Reading a nanobody's interface with a halobacterial output domain, one swap at a time

One residue at this site caught the eye first: a phenylalanine, the only aromatic side chain that the target offered there. It sat on a strand, with small and greasy residues of a neighboring helix close by. The target was the Halobacterial output domain-containing protein from Halomicrobium zhouii, possibly just one domain of it, and the binder was a nanobody. Everything that follows, structures and verdicts alike, came out of computation; nobody had measured binding.

Target sequence: MLHTQPMERPVDRVLAAVAAAEETDLLSLQPPLGDVVDADALNALVSGSQDRAGADVTVQFTYRGHDVTVGPDGDVELQ

Starting nanobody: QVQLQESGGGLVQAGGSLRLSCAASGSISSINNLGWYRQAPGKQRELVAHSLRNGMLIYADSVKGRFTISRDNAKNTVYLQMNSLKPEDTAVYYCNANKPFSRPDDDDYWGQGTQVTVSS

Here is the predicted structure of the unmutated complex.
Amino acid sequence: MLHTQPMERPVDRVLAAVAAAEETDLLSLQPPLGDVVDADALNALVSGSQDRAGADVTVQFTYRGHDVTVGPDGDVELQ
Amino acid sequence: QVQLQESGGGLVQAGGSLRLSCAASGSISSINNLGWYRQAPGKQRELVAHSLRNGMLIYADSVKGRFTISRDNAKNTVYLQMNSLKPEDTAVYYCNANKPFSRPDDDDYWGQGTQVTVSS
Repeated sequence: MLHTQPMERPVDRVLAAVAAAEETDLLSLQPPLGDVVDADALNALVSGSQDRAGADVTVQFTYRGHDVTVGPDGDVELQ
Repeated sequence: QVQLQESGGGLVQAGGSLRLSCAASGSISSINNLGWYRQAPGKQRELVAHSLRNGMLIYADSVKGRFTISRDNAKNTVYLQMNSLKPEDTAVYYCNANKPFSRPDDDDYWGQGTQVTVSS
């Protein structure tokens, strides 16, 4: 997994999902995601939960009017 | 410094609901994150739900969909709405400030805890 894993951080997955949902360019997304959430915390919480036995977390926030959910595996859902 | 006062715990039947409250007082400006951990007898204290400064919410997978955290910054209060309670949710619930990110410049603060008991 690690040596075949795309190097997509959870924050990059969020940006890609939002850009796709809005059919727009990543660079046009304002405000920057880091103004809305702590990007380092999001990346650490999701990655760290995969390393901890029995302790999985889900992260939720609103970005550009989307209700964003990031699951323990880094999967992003938008509403 | 910071004082955290929990309320709303008690005895409830399985499938029932409770709403916990935690009011913060003192040096409020040092609070970034505010949320809940719990500890059952013989187990380690574990994250339940946390509300981060800029609106990011964190839930343990075991409570997602059943518990909802909300925060009233004007009252420096965080709430935990607990629905569909199970006996496994029985624990002392602790309000916490600043963990899980008590890394740089943080002191993390804890309340005294409130007992939640879910009977089968």

Residues were counted straight along each chain, so the nanobody numbers are not those of a standard antibody scheme. The phenylalanine was the target's Phe61. In the starting model, the binder's second loop, CDR2, and the framework just after it lay along the target strand. The backbones of binder Leu57, Tyr59 and Asp61 hydrogen-bonded to the backbones of target Gln60, Thr58 and Asp56. Between them, binder Ile58 packed against target Leu45 and Val57. Binder Met56 reached target Ala41, Leu42, Val59 and Phe61, while Phe101, from the third loop, CDR3, covered target Ala41 and Leu45. Binder Lys64 rested on target Thr58. Each variant below was built from the best design so far and compared with it.

1. The first variant carried p.Ile58Trp, in CDR2 within the binding region of the binder, and this swap was predicted to disfavor binding to the target strongly. The old isoleucine had packed on target Leu45 and Val57, a small greasy contact between helix and strand. The tryptophan could not be placed with confidence, so its new contacts were unknown. A likely reason is size: tryptophan is hydrophobic too, but far bulkier than isoleucine, and the space may not have suited it. The starting nanobody remained the best design so far.

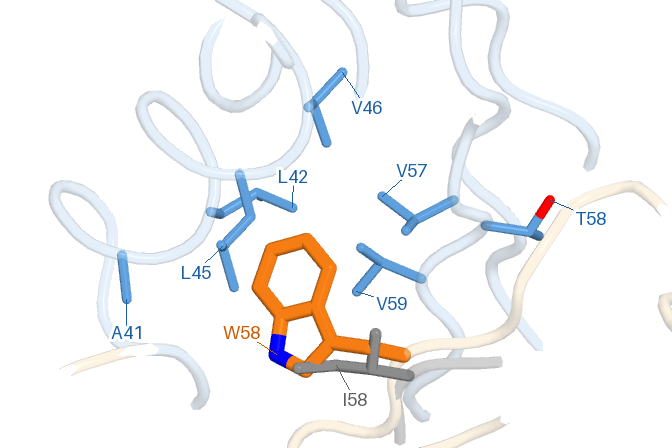
Close-up of p.Ile58Trp, with the old side chain in gray, the new one in orange and target residues including Leu42, Leu45, Val57 and Val59 in blue. Here and below, any dashes link polar atoms that lie close in one sampled model; a bond that most other predictions lack is treated as absent in the text.

2. Next came a binder carrying p.Gly55Asp, also in CDR2, which was predicted to outperform the best design so far in binding the target. Glycine had only brushed target Gln60 and Phe61, and the aspartate did no more than that. The visible changes were in CDR3: binder Phe101 left target Leu45 for Asp40 and Ala44, and binder Arg103 formed a salt bridge with target Asp38. Whether those shifts produced the gain was unclear, because the new side chain's own contacts did not explain it. Asp55 was carried forward.

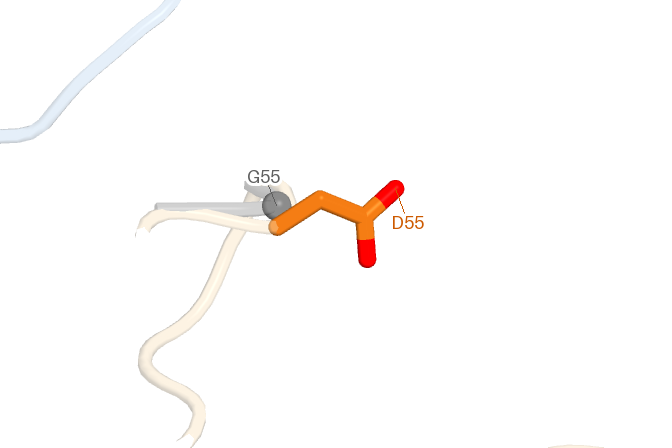
Close-up of p.Gly55Asp, with no target residue close enough to be drawn.

3. The same position was then changed again, with p.Asp55Phe. So, this variant versus the best design so far: it was predicted to bind more weakly. The aspartate had lightly touched target Gln60 and Phe61; the phenylalanine lightly touched those two along with Val36 and Thr62. It therefore had more neighbors but no firm packing on any of them. The swap also removed a negative charge, which may have been part of the cost. Asp55 stayed.

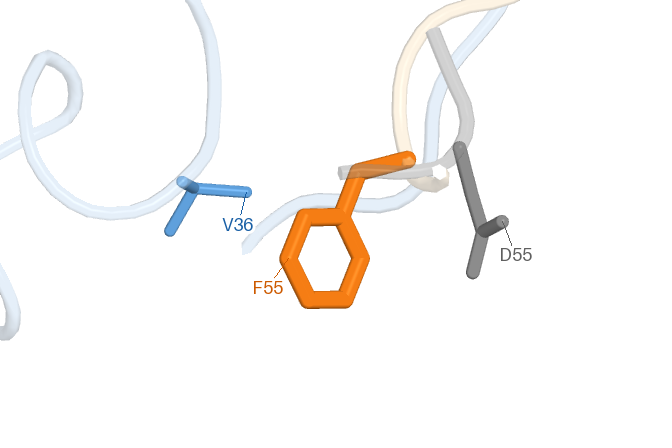
Close-up of p.Asp55Phe beside target Val36.

4. Within the binding region of the binder, p.Met56Ile was predicted to have a strongly unfavorable effect on binding to the target. Binder Met56, in CDR2, had packed on target Val37, Ala41, Leu42, Val59 and Phe61. Isoleucine held on to Val37 and Phe61 but lost the other three. Binder Phe101 also returned to target Leu45, giving up Asp40 and Ala44, and the salt bridge from binder Arg103 to target Asp38 disappeared. Both side chains are hydrophobic, so the likelier difference is reach: methionine is longer and more flexible. The methionine was kept.

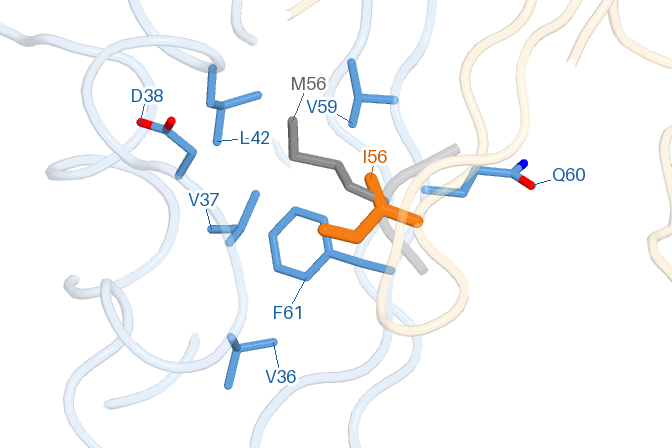
Close-up of p.Met56Ile, with target residues including Val37, Leu42, Val59 and Phe61.

5. The next binder carried p.Asn54Gly, another CDR2 swap, and was predicted to outperform the best design so far in binding the target. The asparagine had packed on target Val36, whereas the glycine merely grazed Val36 and Val37. Next door, however, the side chain of binder Arg53 now hydrogen-bonded to the backbone of target Gly34 and Val37. Binder Phe101 moved back to target Leu45, losing Asp40 and Ala44, and the Arg103 salt bridge to target Asp38 was lost. One reading is that the smaller residue left room for Arg53 to reach the target. Gly54 joined Asp55 in the best design so far.

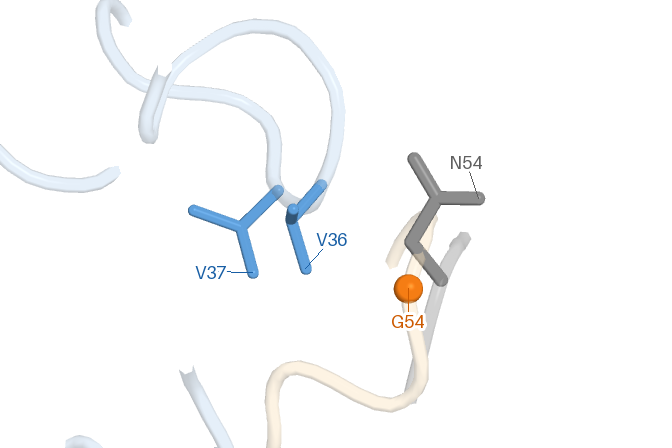
Close-up of p.Asn54Gly near target Val36 and Val37.

6. A variant with p.Asp106Glu, in CDR3, was set against the best design so far, and the two were predicted to bind about the same. Neither the aspartate nor the glutamate had a steady contact with the target. The swap kept the negative charge and only lengthened the side chain, so a flat result was unsurprising. The design was not carried forward, and Asp106 remained.

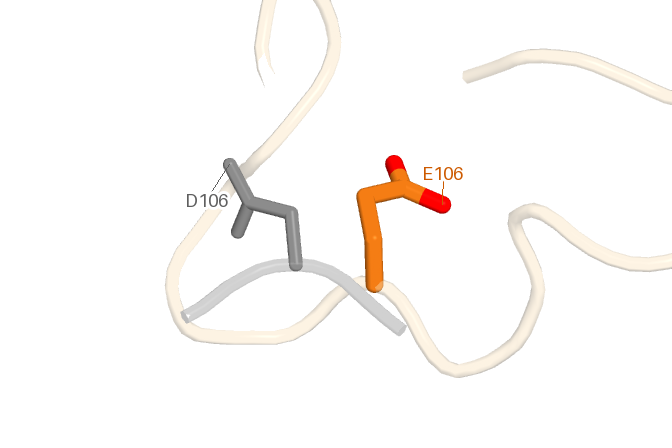
Close-up of p.Asp106Glu, the old binder laid onto the new pose, with no target residue close enough to be drawn.

7. In CDR1, the first loop of the binder, p.Asn33Leu was predicted to disfavor binding to the target. Residue 33 had no steady contact with the target before or after the swap. The one change seen at the interface was that binder Phe101 no longer packed on target Leu45. Any effect was therefore probably indirect, passed through the binder itself, and the contacts did not show how. Asn33 was retained.

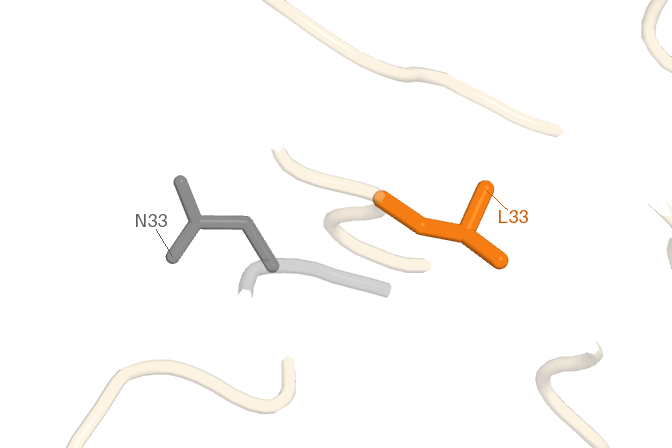
Close-up of p.Asn33Leu, with no target residue close enough to be drawn.

8. Three swaps then came together: p.Asn33Leu, p.Tyr59Phe and p.Asn98Val. This binder was predicted to underperform the best design so far by a wide margin. Residues 33 and 98 made no steady target contact in either form. Phe59 kept everything listed for Tyr59, namely the backbone hydrogen bond with target Thr58 and the packing on Gln60. The losses lay elsewhere: binder Arg53 dropped its hydrogen bonds to the backbone of target Gly34 and Val37, and Phe101 again left Leu45. Binder Asp61 did gain packing on target Pro72. Asn33Leu had already looked harmful alone, but the rest of the damage could not be assigned. None of the three was kept.

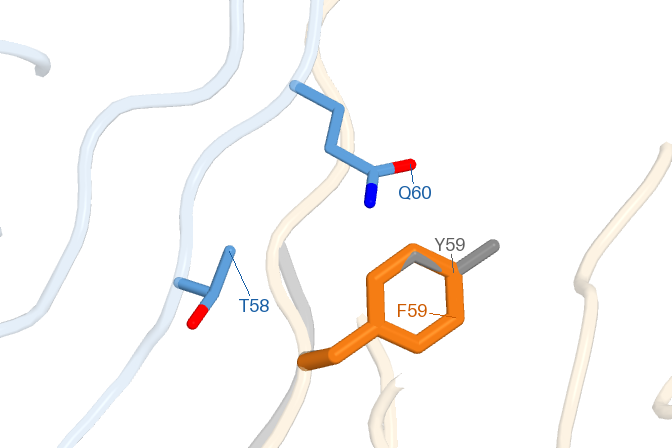
Close-up of p.Tyr59Phe beside target Thr58 and Gln60.

9. Another triple followed, p.Met56Gly with p.Pro100Val and p.Phe101Asp. So, this variant versus the best design so far: it was predicted to bind far more weakly. Met56 had packed on target Val37, Asp38, Ala41, Leu42, Val59 and Phe61; Gly56 only skimmed Val36, Val37, Gln60 and Phe61. Pro100 had lightly touched target Leu45 and Phe101 had packed on it, but their replacements had no steady contact at all. Binder Arg53 lost its hydrogen bond to the backbone of Val37, while the backbone of binder Asp55 gained one with that of Val36. The loss of hydrophobic surface probably mattered, though the share of each swap was unknown. The earlier residues stayed.

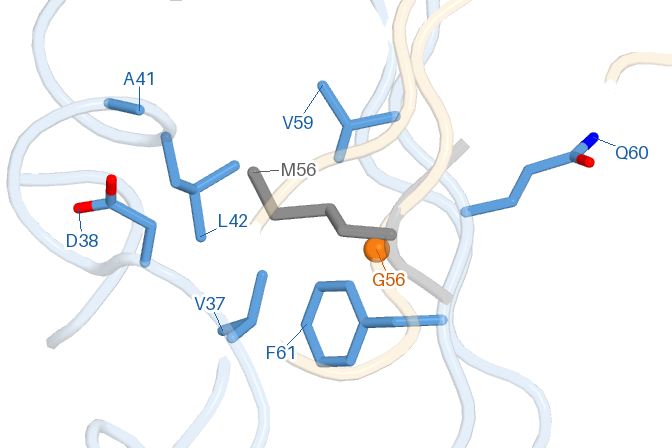
Close-up of p.Met56Gly, with target residues including Val37, Ala41, Leu42, Val59 and Phe61.

10. On its own in CDR3, p.Asn98Val was predicted to have an unfavorable influence on binding to the target. Like residue 33, residue 98 had no steady target contact in either form. Two greasy contacts on the target helix did go missing: binder Met56 came off Ala41, and binder Phe101 came off Leu45. Asparagine is polar and valine is not, so the swap may have disturbed the binder's own loops, but the contacts could not prove it. Asn98 was kept.

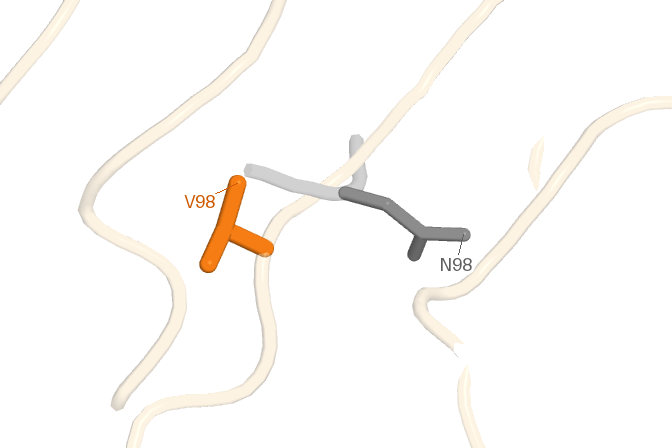
Close-up of p.Asn98Val, with no target residue close enough to be drawn.

11. Position 54 was revisited in a binder carrying p.Gly54Met, which was predicted to underperform the best design so far in binding the target. The methionine made more contact than the glycine had: it packed on target Asp35, Val36 and Val37, where glycine had only grazed the two valines. Binder Phe101 also gained Ala44. In exchange, binder Arg53 lost its hydrogen bonds to the backbone of target Gly34 and Val37, and Met56 came off Phe61. The bulkier side chain may have crowded its neighbors. Gly54 remained in place.

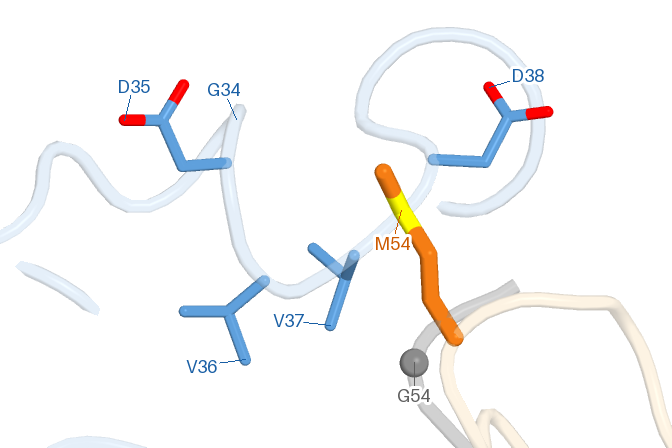
Close-up of p.Gly54Met, with target Gly34, Asp35, Val36, Val37 and Asp38.

12. With Gly54 now beside it, p.Asp55Phe was tried once more. So, the variant versus the best design so far: it was predicted to bind far more weakly, a larger drop than the same swap had shown before. Phenylalanine again made only light contact, this time with target Val36, Gln60 and Phe61. Binder Arg53 also lost both hydrogen bonds to the target backbone, at Gly34 and Val37. Those bonds had not existed when the swap was first tried, so their loss may account for the steeper fall. Asp55 was kept.

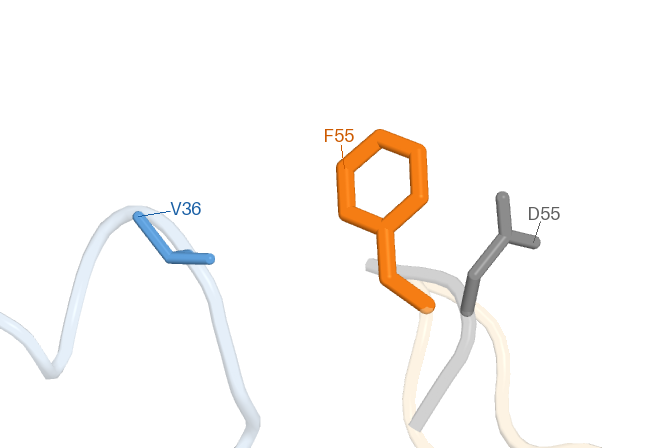
Close-up of p.Asp55Phe beside target Val36, in the design that carried Gly54.

13. Within the binding region of the binder, p.Leu57Ala was predicted to disfavor binding to the target. The backbone hydrogen bond between binder residue 57 and target Gln60 survived, as might be expected for a bond that does not involve the side chain. What changed was next door, where binder Met56 no longer packed on target Val37. Alanine is much smaller than leucine, and that missing bulk may have let the neighboring residue shift. Leu57 stayed.

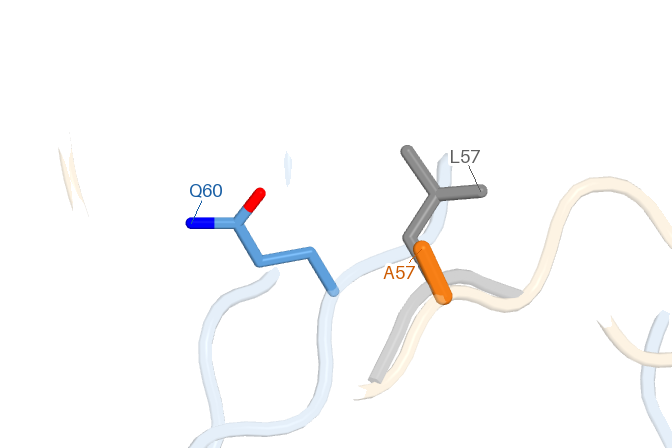
Close-up of p.Leu57Ala beside target Gln60.

14. The next binder combined p.Arg53Val, p.Met56His and p.Tyr59Ile, all in CDR2, and was predicted to fall far short of the best design so far in binding the target. Before the swaps, Arg53 had hydrogen-bonded to the backbone of target Gly34 and Val37, Met56 had covered the hydrophobic patch, and Tyr59 had paired with Thr58 and packed on Gln60. None of the three new residues could be placed with confidence. The set removed a positive charge and put a more polar side chain in the greasy patch, but no single swap could be blamed. All three original residues were retained.

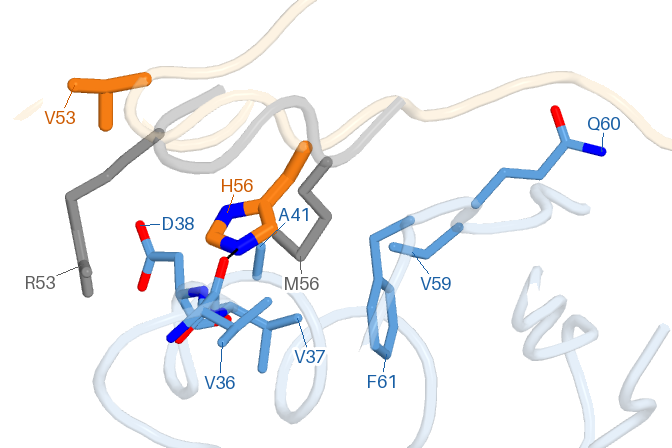
Close-up of p.Met56His and p.Arg53Val, with target residues including Val36, Val37, Ala41, Val59 and Phe61.

15. A tyrosine was placed at position 55, p.Asp55Tyr. So, this variant versus the best design so far: it was predicted to bind far more weakly. Unlike the phenylalanine tried there, the tyrosine did pack on target Val36. It nevertheless lost the aspartate's light touch on Gln60 and Phe61, and binder Arg53 again lost its hydrogen bonds to the backbone of Gly34 and Val37. Better packing on one valine evidently did not compensate in the prediction, perhaps because a large aromatic ring disturbed this stretch of the loop. Asp55 held its place.

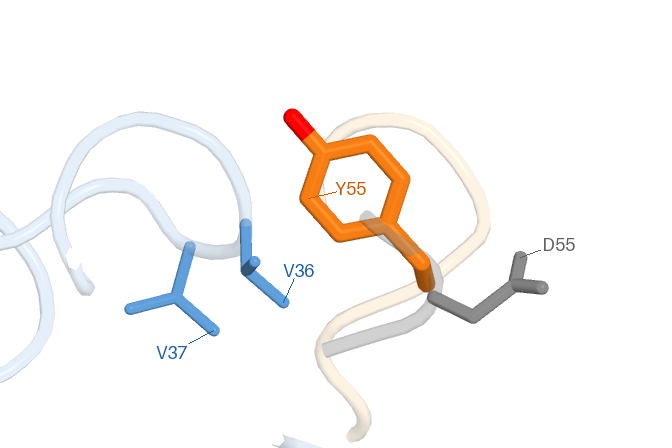
Close-up of p.Asp55Tyr beside target Val36 and Val37.

16. Arg53 was then changed alone, and p.Arg53Ile was predicted to have an unfavorable effect on binding to the target. The arginine had packed on target Val37 and hydrogen-bonded to the backbone there and at Gly34. The isoleucine merely grazed Asp38, although binder Phe101 gained packing on target Arg52. An isoleucine side chain cannot hydrogen-bond, so the loss of those two bonds is a reasonable explanation. Arg53 was kept.

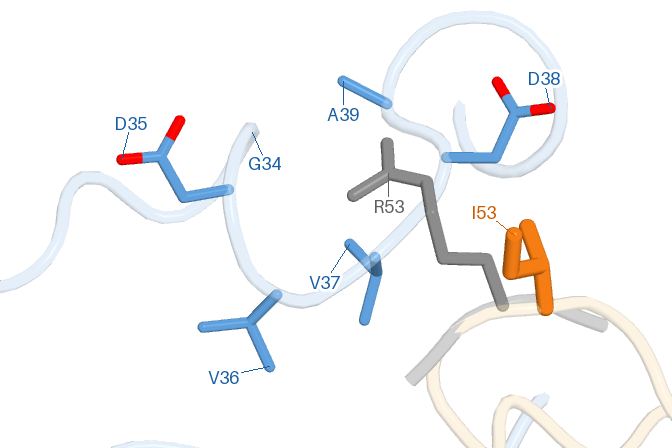
Close-up of p.Arg53Ile, with target residues including Gly34, Asp35, Val37 and Asp38.

17. A binder carrying p.Met56Arg was predicted to underperform the best design so far in binding the target, and by a large margin. Met56 had packed on target Val37, Asp38, Ala41, Leu42, Val59 and Phe61. The arginine could not be placed with confidence. It is long, as methionine is, but it carries a charge, and a mostly hydrophobic patch is a poor home for one even with Asp38 at its edge. Met56 stayed.

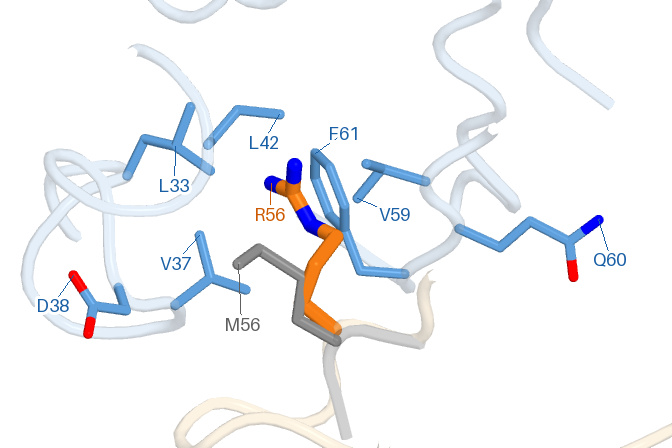
Close-up of p.Met56Arg, the variant laid onto the earlier design's pose, with target residues including Val37, Asp38, Leu42, Val59 and Phe61.

18. Here p.Arg53Lys, p.Leu57Val and p.Pro100Asp were made together. So, the variant versus the best design so far: it was predicted to bind more tightly. Lys53 kept the side-chain hydrogen bond to the backbone of target Gly34, lost the one to Val37, and packed along Asp35, Val36, Val37 and Asp38. Val57 kept its backbone bond with Gln60 and now packed on that residue too. Residue 100 traded a light touch on Leu45 for one on Arg52. Binder Asp55 packed on Phe61 and its side chain hydrogen-bonded to the backbone of Thr62; binder Leu52 gained Asp38, while Met56 lost Phe61. Lysine's positive charge suits a stretch containing two aspartates, but arginine had that charge as well, and the three swaps were never separated. All three were carried forward.

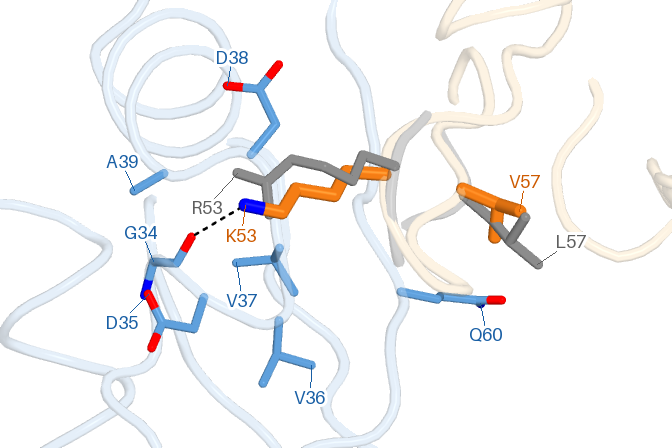
Close-up of p.Arg53Lys and p.Leu57Val, with target residues including Asp35, Val36, Val37, Asp38 and Gln60.

That variant ended as the best design overall, predicted to bind far better than the starting nanobody. It carried Lys53, Gly54, Asp55, Val57 and Asp100.

Final nanobody: QVQLQESGGGLVQAGGSLRLSCAASGSISSINNLGWYRQAPGKQRELVAHSLKGDMVIYADSVKGRFTISRDNAKNTVYLQMNSLKPEDTAVYYCNANKDFSRPDDDDYWGQGTQVTVSS

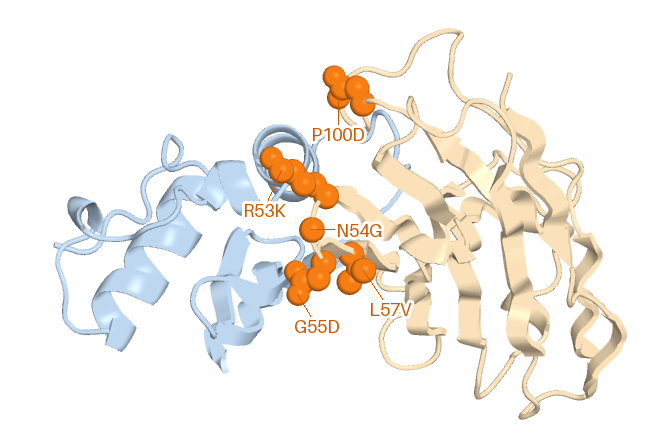
The whole final complex, with the target in pale blue, the binder in pale orange and the side chains that differ from the start shown as orange spheres.

In its confidently modelled interface, the strand pairing was intact, and the backbone of binder Leu47 also bonded with that of target Ala53. Target Arg52 had become a busy neighbor: binder Asp108 formed a salt bridge with it, while Phe101 and Pro104 packed on it. One blemish remained, since binder Asp61 sat close to target Asp56, a like charge.

What, then, did this target want from a binder? The predictions favored a CDR2 that kept its backbone pairing with the target strand and filled the greasy patch beside it. Position 56 was the clearest case: methionine was favored, isoleucine and arginine each did far worse alone, and glycine and histidine appeared only in triples that failed badly. At 58, isoleucine was favored over bulky tryptophan.

At 55, aspartate was favored over glycine, phenylalanine and tyrosine, so large aromatics are best avoided there. At 54, glycine was favored over asparagine and methionine, even though both of those made more contact. Position 53 called for a long, positively charged side chain able to reach the target backbone; isoleucine fell short, and lysine was supported only as part of a set. At 57, alanine was disfavored, while valine was acceptable in that same set.

In CDR3, Phe101 covered the target helix and Arg52, though its replacement was tested only alongside other swaps. Asp100 likewise came with company. Asn33 and Asn98 touched nothing on the target, yet the predictions favored leaving both alone, a reminder that residues away from the interface can still matter. Tyr59 was never changed by itself, so its side chain's role stayed open.